Fitting a minibinder to a bacterial TPR repeat-containing protein

The surface covered on this bacterial TPR repeat-containing protein is mostly helical. It runs from a hydrophobic patch to a cluster of polar side chains, with acidic residues around the rim.

The target sequence: MTTDSKASVSTDNAKPLSGPEMLERATEGFNLFQDGNFSESLAIFETLSAMDASEAYFQTALGACHLALEDLDTAVACFNRAIELDPTDITPFVNRGEAFLRQGRTTEAARDFQHAVSLDPEDKDPLSRRARMLAAAALESSDEASESEAPEDRS

The starting binder, 69 residues long: MEEREEAIAEFLAEYIEEIEKLEDYEEQRKAVSKAAKKLMEEFGMPLSKALKILQFLMRFMQELRRERQ

Folding the sequences together gives this model.
């Protein structure tokens, strides 16, 4: 049952996937996500994140999976971690902003979308254009929520 | 050296052009994956950069497909 005679070889459980193998696995996770298979995609990025906990991209992908699965608190935590690891990446700001919107935290969402816009001043990433639209929508929702709690259409 | 970064940019520009010509979604996905993989293999690009480029190309591809609708 035991494989202890091979335990001294560095190829046992101590050798994770190579960089190219991780890239191939991440591509699989992306394709699953794009096809709507969020739980399977999550499992892949959980494995990748366990192999490399400091890779910001894996934290962003984990957060996106949790967001799609409506686990909003976990999604925000993943995006926080991604931002801490690489604060220049636009994606986790946009995705965290979307999570904040679903939580009703519209001011925090607008702040994230505006920051994402500021990270692409030349407007070369389509994601920053989407962030600009989402920022405008979040600000309108915040104003409406603070002013329109009383019903008023029975005139 | 900055010339290597320019060579990488020229390589990516050729793949972006190829992705724009392709109409089949699965072929576009393969081109995106192949581009990122070649950056690691031919230019020694570290995983974190290759992952960022993969993500960017996939978003570019998805945006391109939306515009064609």
């Amino acid at each position: 049952m035991t494989t202890d005679s091979k335990a001294s070889v560095s190829t046992d459980n101590a050798k994770p996937l190579s960089g190219p193998e991780m890239l191939e696995r991440a591509t699989e996770g992306f394709n699953l996500f794009q096809d709507g298979n969020f739980s399977e995609s999550l499992a892949i990025f959980e494995t990748l994140s366990a192999m490399d906990a400091s890779e910001a991209y894996f934290q962003t992908a984990l957060g996106a999976c949790h967001l799609a699965l409506e686990d909003l608190d976990t999604a925000v935590a993943c995006f926080n971690r991604a931002i801490e690891l690489d604060p220049t990446d636009i994606t986790p700001f946009v995705n965290r902003g979307e999570a904040f919107l679903r939580q009703g935290r519209t001011t925090e969402a607008a702040r994230d979308f505006q920051h994402a816009v500021s990270l692409d001043p030349e407007d070369k990433d389509p994601l920053s254009r989407r962030a600009r639209m989402l920022a405008a929508a979040a600000l309108e929702s915040s104003d409406e929520a603070s002013e329109s709690e009383a019903p008023e259409d029975r005139s | 050296m900055e010339e290597r970064e320019e060579a990488i940019a020229e390589f990516l520009a050729e793949y972006i052009e190829e992705i724009e010509k392709l109409e089949d979604y699965e072929e576009q996905r393969k081109a995106v994956s192949k581009a990122a993989k070649k950056l690691m293999e031919e230019f020694g690009m570290p995983l974190s950069k290759a992952l960022k480029i993969l993500q960017f190309l996939m978003r570019f591809m998805q945006e391109l497909r939306r515009e064609r609708q």

All structures and outcomes here are computed predictions, and real binding may differ. Each candidate makes two mutations in the binder's second or third helix, working from the baseline, the best design so far.

The first candidate has lysine in place of Tyr25, which hydrogen-bonds to target Gln34, and glutamate in place of Arg59, which rests on target Leu127. The computed verdict is beneficial, and both mutations enter the baseline. Lys25 forms a salt bridge with target Asp35, while Glu59 only grazes the leucine. The new charge pair is a plausible cause, though either mutation could contribute.

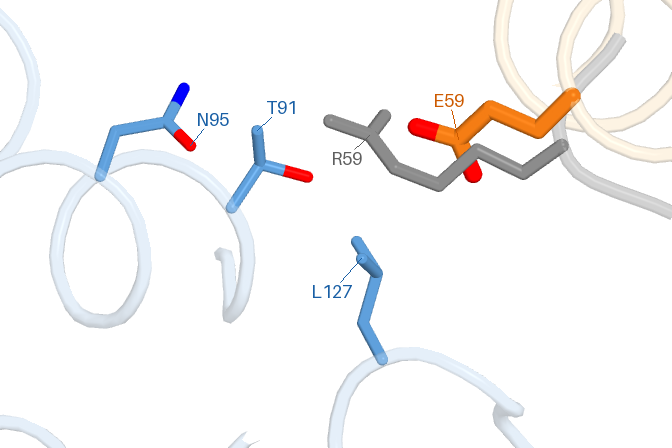
Glutamate in place of Arg59 near target Thr91, Asn95 and Leu127, with the old side chain gray, the new one orange and target residues blue. In every panel, a dashed line is a polar contact in that particular model; the text follows the consensus of the predictions, so the two can differ.

Next come asparagine in place of Ser48, which hydrogen-bonds to target Glu55, and phenylalanine in place of Ala50, which sits against target Leu23. Built into the baseline, they greatly loosen predicted binding. No reliable bound arrangement emerges, so I can only suspect that the ring overfills the alanine's space.

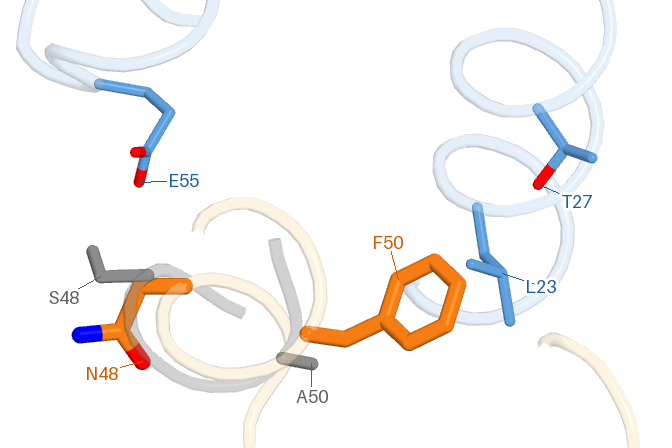
Phenylalanine in place of Ala50 and asparagine in place of Ser48, with target Leu23, Thr27 and Glu55.

Tyrosine in place of Ser48, the partner of target Glu55, is paired with leucine in place of Glu59, which skims target Leu127. This is a predicted loss for binding. Tyr48 hardly reaches the target glutamate and Leu59 finds no lasting partner, so the missing serine hydrogen bond may be the cost.

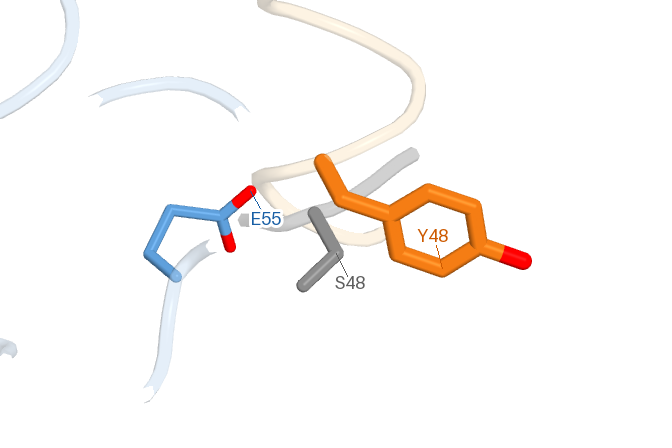
Tyrosine in place of Ser48, with target Glu55.

Now take isoleucine in place of Ser33, which brushes target Thr27, and arginine in place of Leu51, which nestles among target Leu23, Glu55, Tyr57 and Phe58. Modelled binding worsens sharply. Ile33 settles against the threonine, but Arg51 keeps only the leucine and tyrosine. Binder Lys25 also loses its salt bridge, and binder Arg29 loses contacts with target Asn31. A charge in the hydrophobic patch probably unsettles the wider interface.

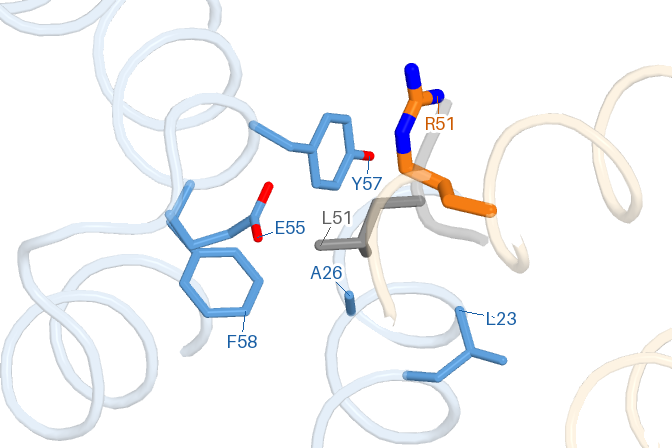
Arginine in place of Leu51, with target Leu23, Ala26, Glu55, Tyr57 and Phe58.

Binder Leu54 lies across target Leu23, Ala26 and Thr27, while binder Glu59 just reaches target Leu127. When you put glutamine in place of Leu54 and tryptophan in place of Glu59, predicted affinity falls. Gln54 hydrogen-bonds to the threonine but leaves the alanine, and Trp59 leans on target Pro126. The new bond may not repay the cost of burying an amide.

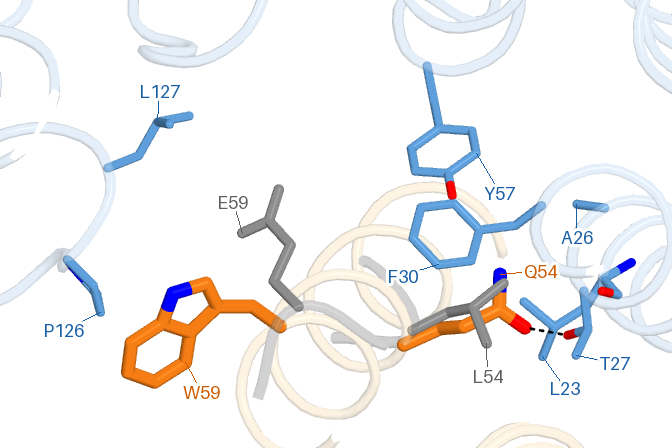
Glutamine in place of Leu54 and tryptophan in place of Glu59, with target Leu23, Ala26, Thr27, Pro126 and Leu127.

Another candidate has valine in place of Leu51, in the hydrophobic patch, and methionine in place of Glu59, at the edge of target Leu127. Expected affinity stands below the baseline's. Val51 keeps target Leu23 and Tyr57 but loses target Glu55 and Phe58, and Met59 makes no stable contact. Valine seems too short to fill the site.

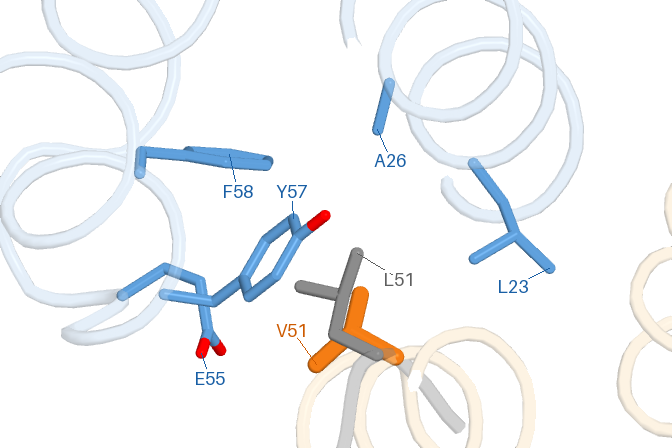
Valine in place of Leu51, with target Leu23, Ala26, Glu55, Tyr57 and Phe58.

Histidine in place of Leu47, which covers target Met22 and Leu23, comes with tryptophan in place of Leu51, its neighbour on the patch. The computed verdict is strongly detrimental. The binder cannot be placed with confidence, perhaps because a polar ring and a bulky one fit poorly where two leucines lay.

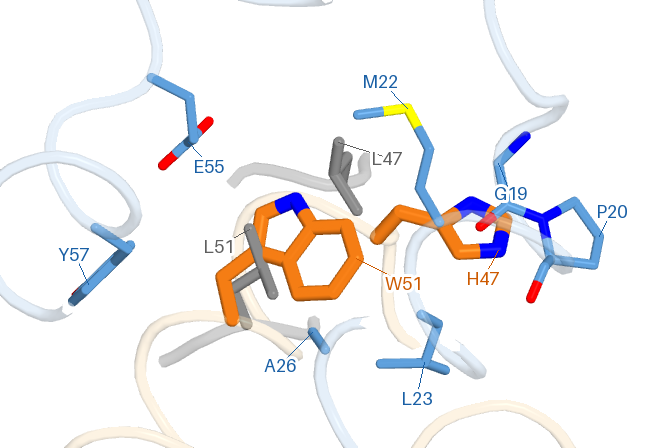
Histidine in place of Leu47 and tryptophan in place of Leu51, with target Met22, Leu23, Glu55 and Tyr57.

Binder Arg29 hydrogen-bonds to target Asn31 and Gln34 and pairs with target Asp35, while binder Gln55 lies against target Phe30 and Tyr57 and hydrogen-bonds to target Thr91. Glutamine in place of Arg29 and glycine in place of Gln55 greatly loosen predicted binding. Gln29 keeps only the bond to target Gln34, and Gly55 scarcely meets the tyrosine. Either loss could be responsible.

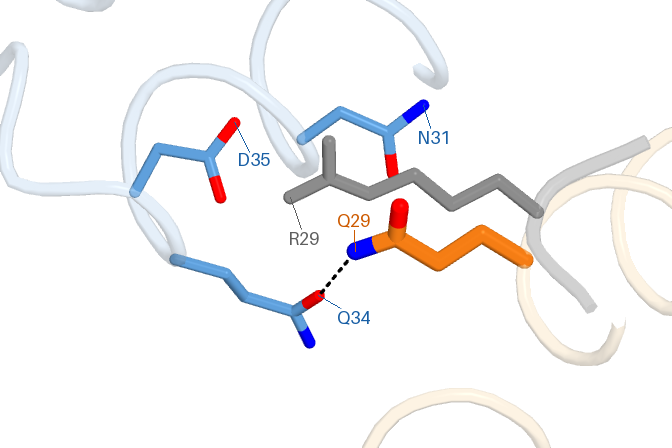
Glutamine in place of Arg29, with target Asn31, Gln34 and Asp35.

Glutamine in place of Arg29, at the polar cluster, now accompanies valine in place of Glu41, which grazes target Pro20. This is a large predicted loss. Gln29 holds only target Asn31, Val41 has no steady partner, and binder Gln55 loses its bond to target Thr91. Since Glu41 touched so little, I suspect the arginine's charge and reach are what is missed.

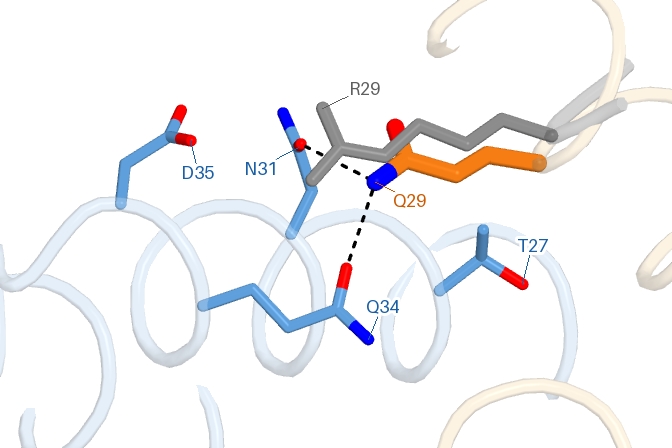
Glutamine in place of Arg29, with target Thr27, Asn31, Gln34 and Asp35.

Serine in place of Arg29 and methionine in place of Leu51 alter contacts with the polar cluster and the hydrophobic patch together. Modelled binding worsens. Ser29 hardly reaches target Asn31, and Met51 trades target Glu55 and Phe58 for target Ala26. Binder Leu47 picks up both abandoned residues, which may cushion the change, but serine cannot span the arginine's network.

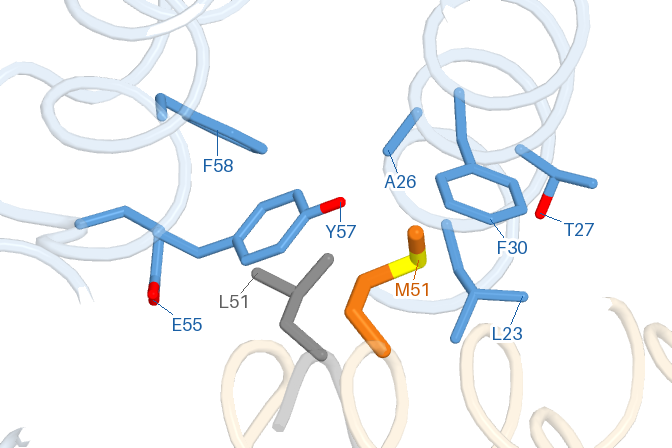
Methionine in place of Leu51, with target Leu23, Ala26, Glu55, Tyr57 and Phe58.

Binder Leu47 rests on target Met22 and Leu23, and binder Met61 lightly touches target Gln34. When you put serine in place of Leu47 and asparagine in place of Met61, predicted affinity falls steeply. There is no dependable complex to inspect, but lost hydrophobic cover at position 47 is a reasonable guess.

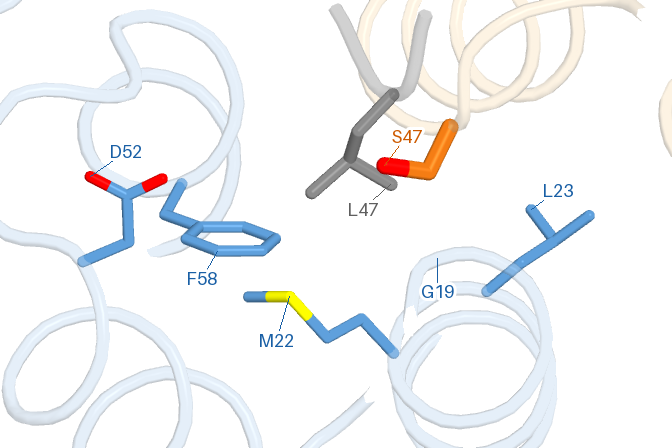
Serine in place of Leu47, with target Gly19, Met22, Leu23, Asp52 and Phe58.

Tyrosine in place of Lys25, the partner of target Asp35, restores the starting residue, alongside threonine in place of Leu54, which spans target Leu23, Ala26 and Thr27. Expected affinity stands below the baseline's. Tyr25 only brushes target Gln34 and Asp35, and Thr54 keeps just target Thr27. The lost salt bridge and thinner packing may both matter.

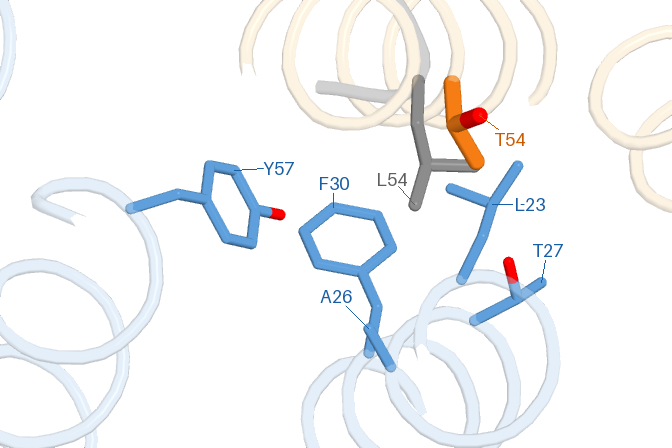
Threonine in place of Leu54, with target Leu23, Ala26, Thr27, Phe30 and Tyr57.

Asparagine in place of Arg29, which engages target Asn31, Gln34 and Asp35, joins isoleucine in place of Gln55, which meets target Phe30, Tyr57 and Thr91. The computed verdict is strongly detrimental. Asn29 bonds only to the target asparagine, and Ile55 keeps both rings without the hydrogen bond. Again, a short neutral residue seems a poor substitute for arginine.

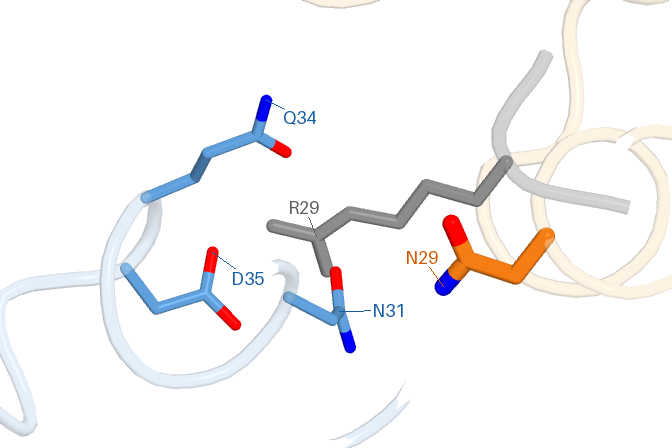
Asparagine in place of Arg29, with target Asn31, Gln34 and Asp35.

Then come leucine in place of Met40, which covers target Gly19, Pro20 and Leu23, and methionine in place of Glu59, which skims target Leu127. Built into the baseline, they loosen predicted binding. Leu40 loses the glycine, while Met59 settles onto target Leu127. These small shifts do not clearly explain the result.

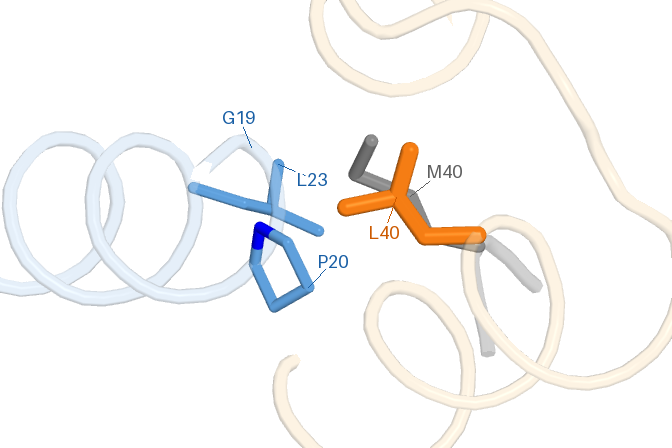
Leucine in place of Met40, with target Gly19, Pro20 and Leu23.

Glutamine in place of Arg29, at the polar cluster, returns with tyrosine in place of Ala36, which abuts target Leu23. The pair is a large predicted loss, with no trustworthy placement of the binder. Crowding by the tyrosine could compound the removal of the arginine.

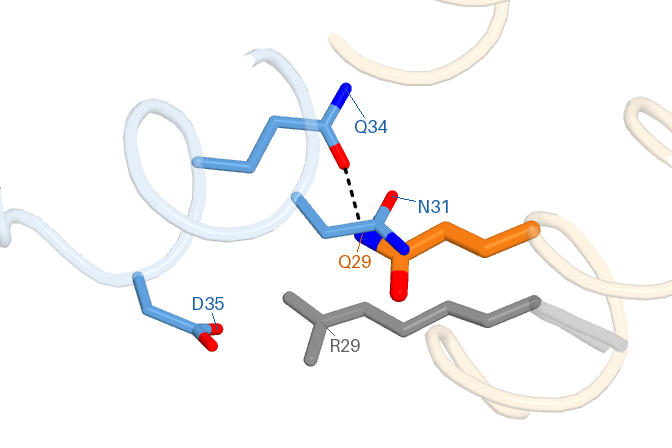
Glutamine in place of Arg29, with target Asn31, Gln34 and Asp35.

Consider glycine in place of Gln55, which contacts target Phe30, Tyr57 and Thr91, with alanine in place of Met61, which grazes target Gln34. Modelled binding improves, and both mutations join the baseline. Gly55 only skims the two rings and Ala61 has no steady partner, but binder Met58 gains packing and a backbone hydrogen bond with target Gln34. Smaller side chains may let the helix settle closer. This also suggests that the earlier loss with Gly55 owed more to replacing Arg29.

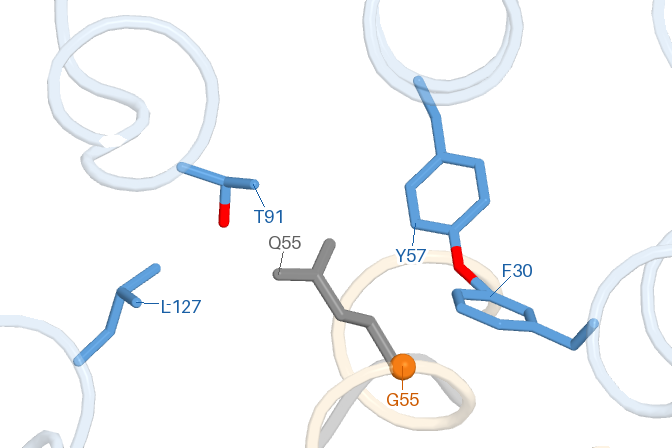
Glycine in place of Gln55, with target Phe30, Tyr57, Thr91 and Leu127.

Binder Met40 covers target Gly19, Pro20 and Leu23, and binder Met58 now lies along target Phe30, Asn31 and Gln34. When you put leucine in place of Met40 and tyrosine in place of Met58, predicted affinity falls steeply. Leu40 keeps the same partners. Tyr58 hydrogen-bonds to the asparagine but loses the backbone bond to the glutamine, and binder Ala50 leaves target Leu23. The rigid ring may prop the helix away.

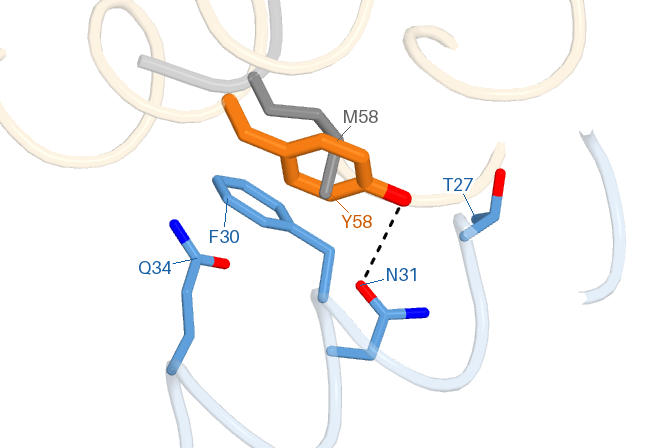
Tyrosine in place of Met58, with target Thr27, Phe30, Asn31 and Gln34.

Leucine in place of Glu59 and methionine in place of Arg65 change two residues that just reach target Gln34 in this baseline. Expected affinity stands far below the baseline's. Leu59 meets target Phe30, Met65 has no lasting contact, and binder Met58 loses its packing against target Gln34. Those changes hardly account for so large a drop.

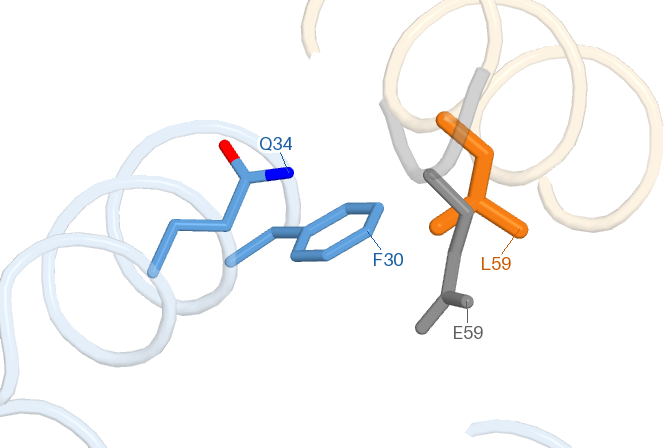
Leucine in place of Glu59, with target Phe30 and Gln34.

Glutamine in place of Leu54, now against target Leu23, Thr27 and Phe30, is combined with tyrosine in place of Phe60, which has no steady target contact. The computed verdict is detrimental. Gln54 again bonds to the threonine but loses the phenylalanine, Tyr60 stays unengaged, and binder Met58 loses its packing against target Gln34. Position 54 appears to prefer hydrophobic bulk.

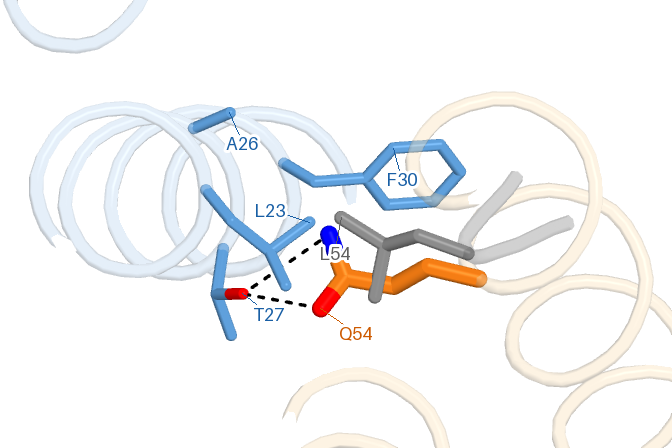
Glutamine in place of Leu54, with target Leu23, Ala26, Thr27 and Phe30.

The best design carries Lys25, Gly55, Glu59 and Ala61. Its interface is confidently modelled, and it is predicted to bind better than the start.

Its sequence: MEEREEAIAEFLAEYIEEIEKLEDKEEQRKAVSKAAKKLMEEFGMPLSKALKILGFLMEFAQELRRERQ

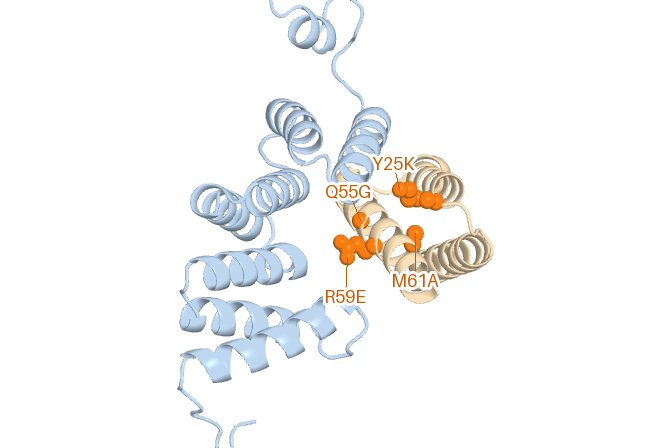
The whole final complex, with the target pale blue, the binder pale orange and side chains that differ from the start as orange spheres.

Against this target, the predictions favor aliphatic cover around target Leu23. Binder Met40, Leu47, Leu51 and Leu54 supply it, with Leu51 also reaching target Tyr57 and Phe58. At the polar end, they favor long, positive side chains: binder Arg29 for target Asn31 and Asp35, and binder Lys25 for the same aspartate. The binder's flexible Met58 lies along target Phe30 and Gln34, and its Gln62 bonds to that glutamine. On the acidic rim, binder Ser48 and Lys52 meet target Glu55 and Asp86, respectively.

Because mutations always came in pairs, preferences at single positions remain inferences. With that caution, the predictions favor small residues at binder positions 36, 48 and 50, and at 55 and 61 together, and give no support to replacing Glu59 with a hydrophobic residue. They argue against shortening Arg29, making the interface leucines polar or changing their shape, and forcing aromatic rings into close-fitting positions.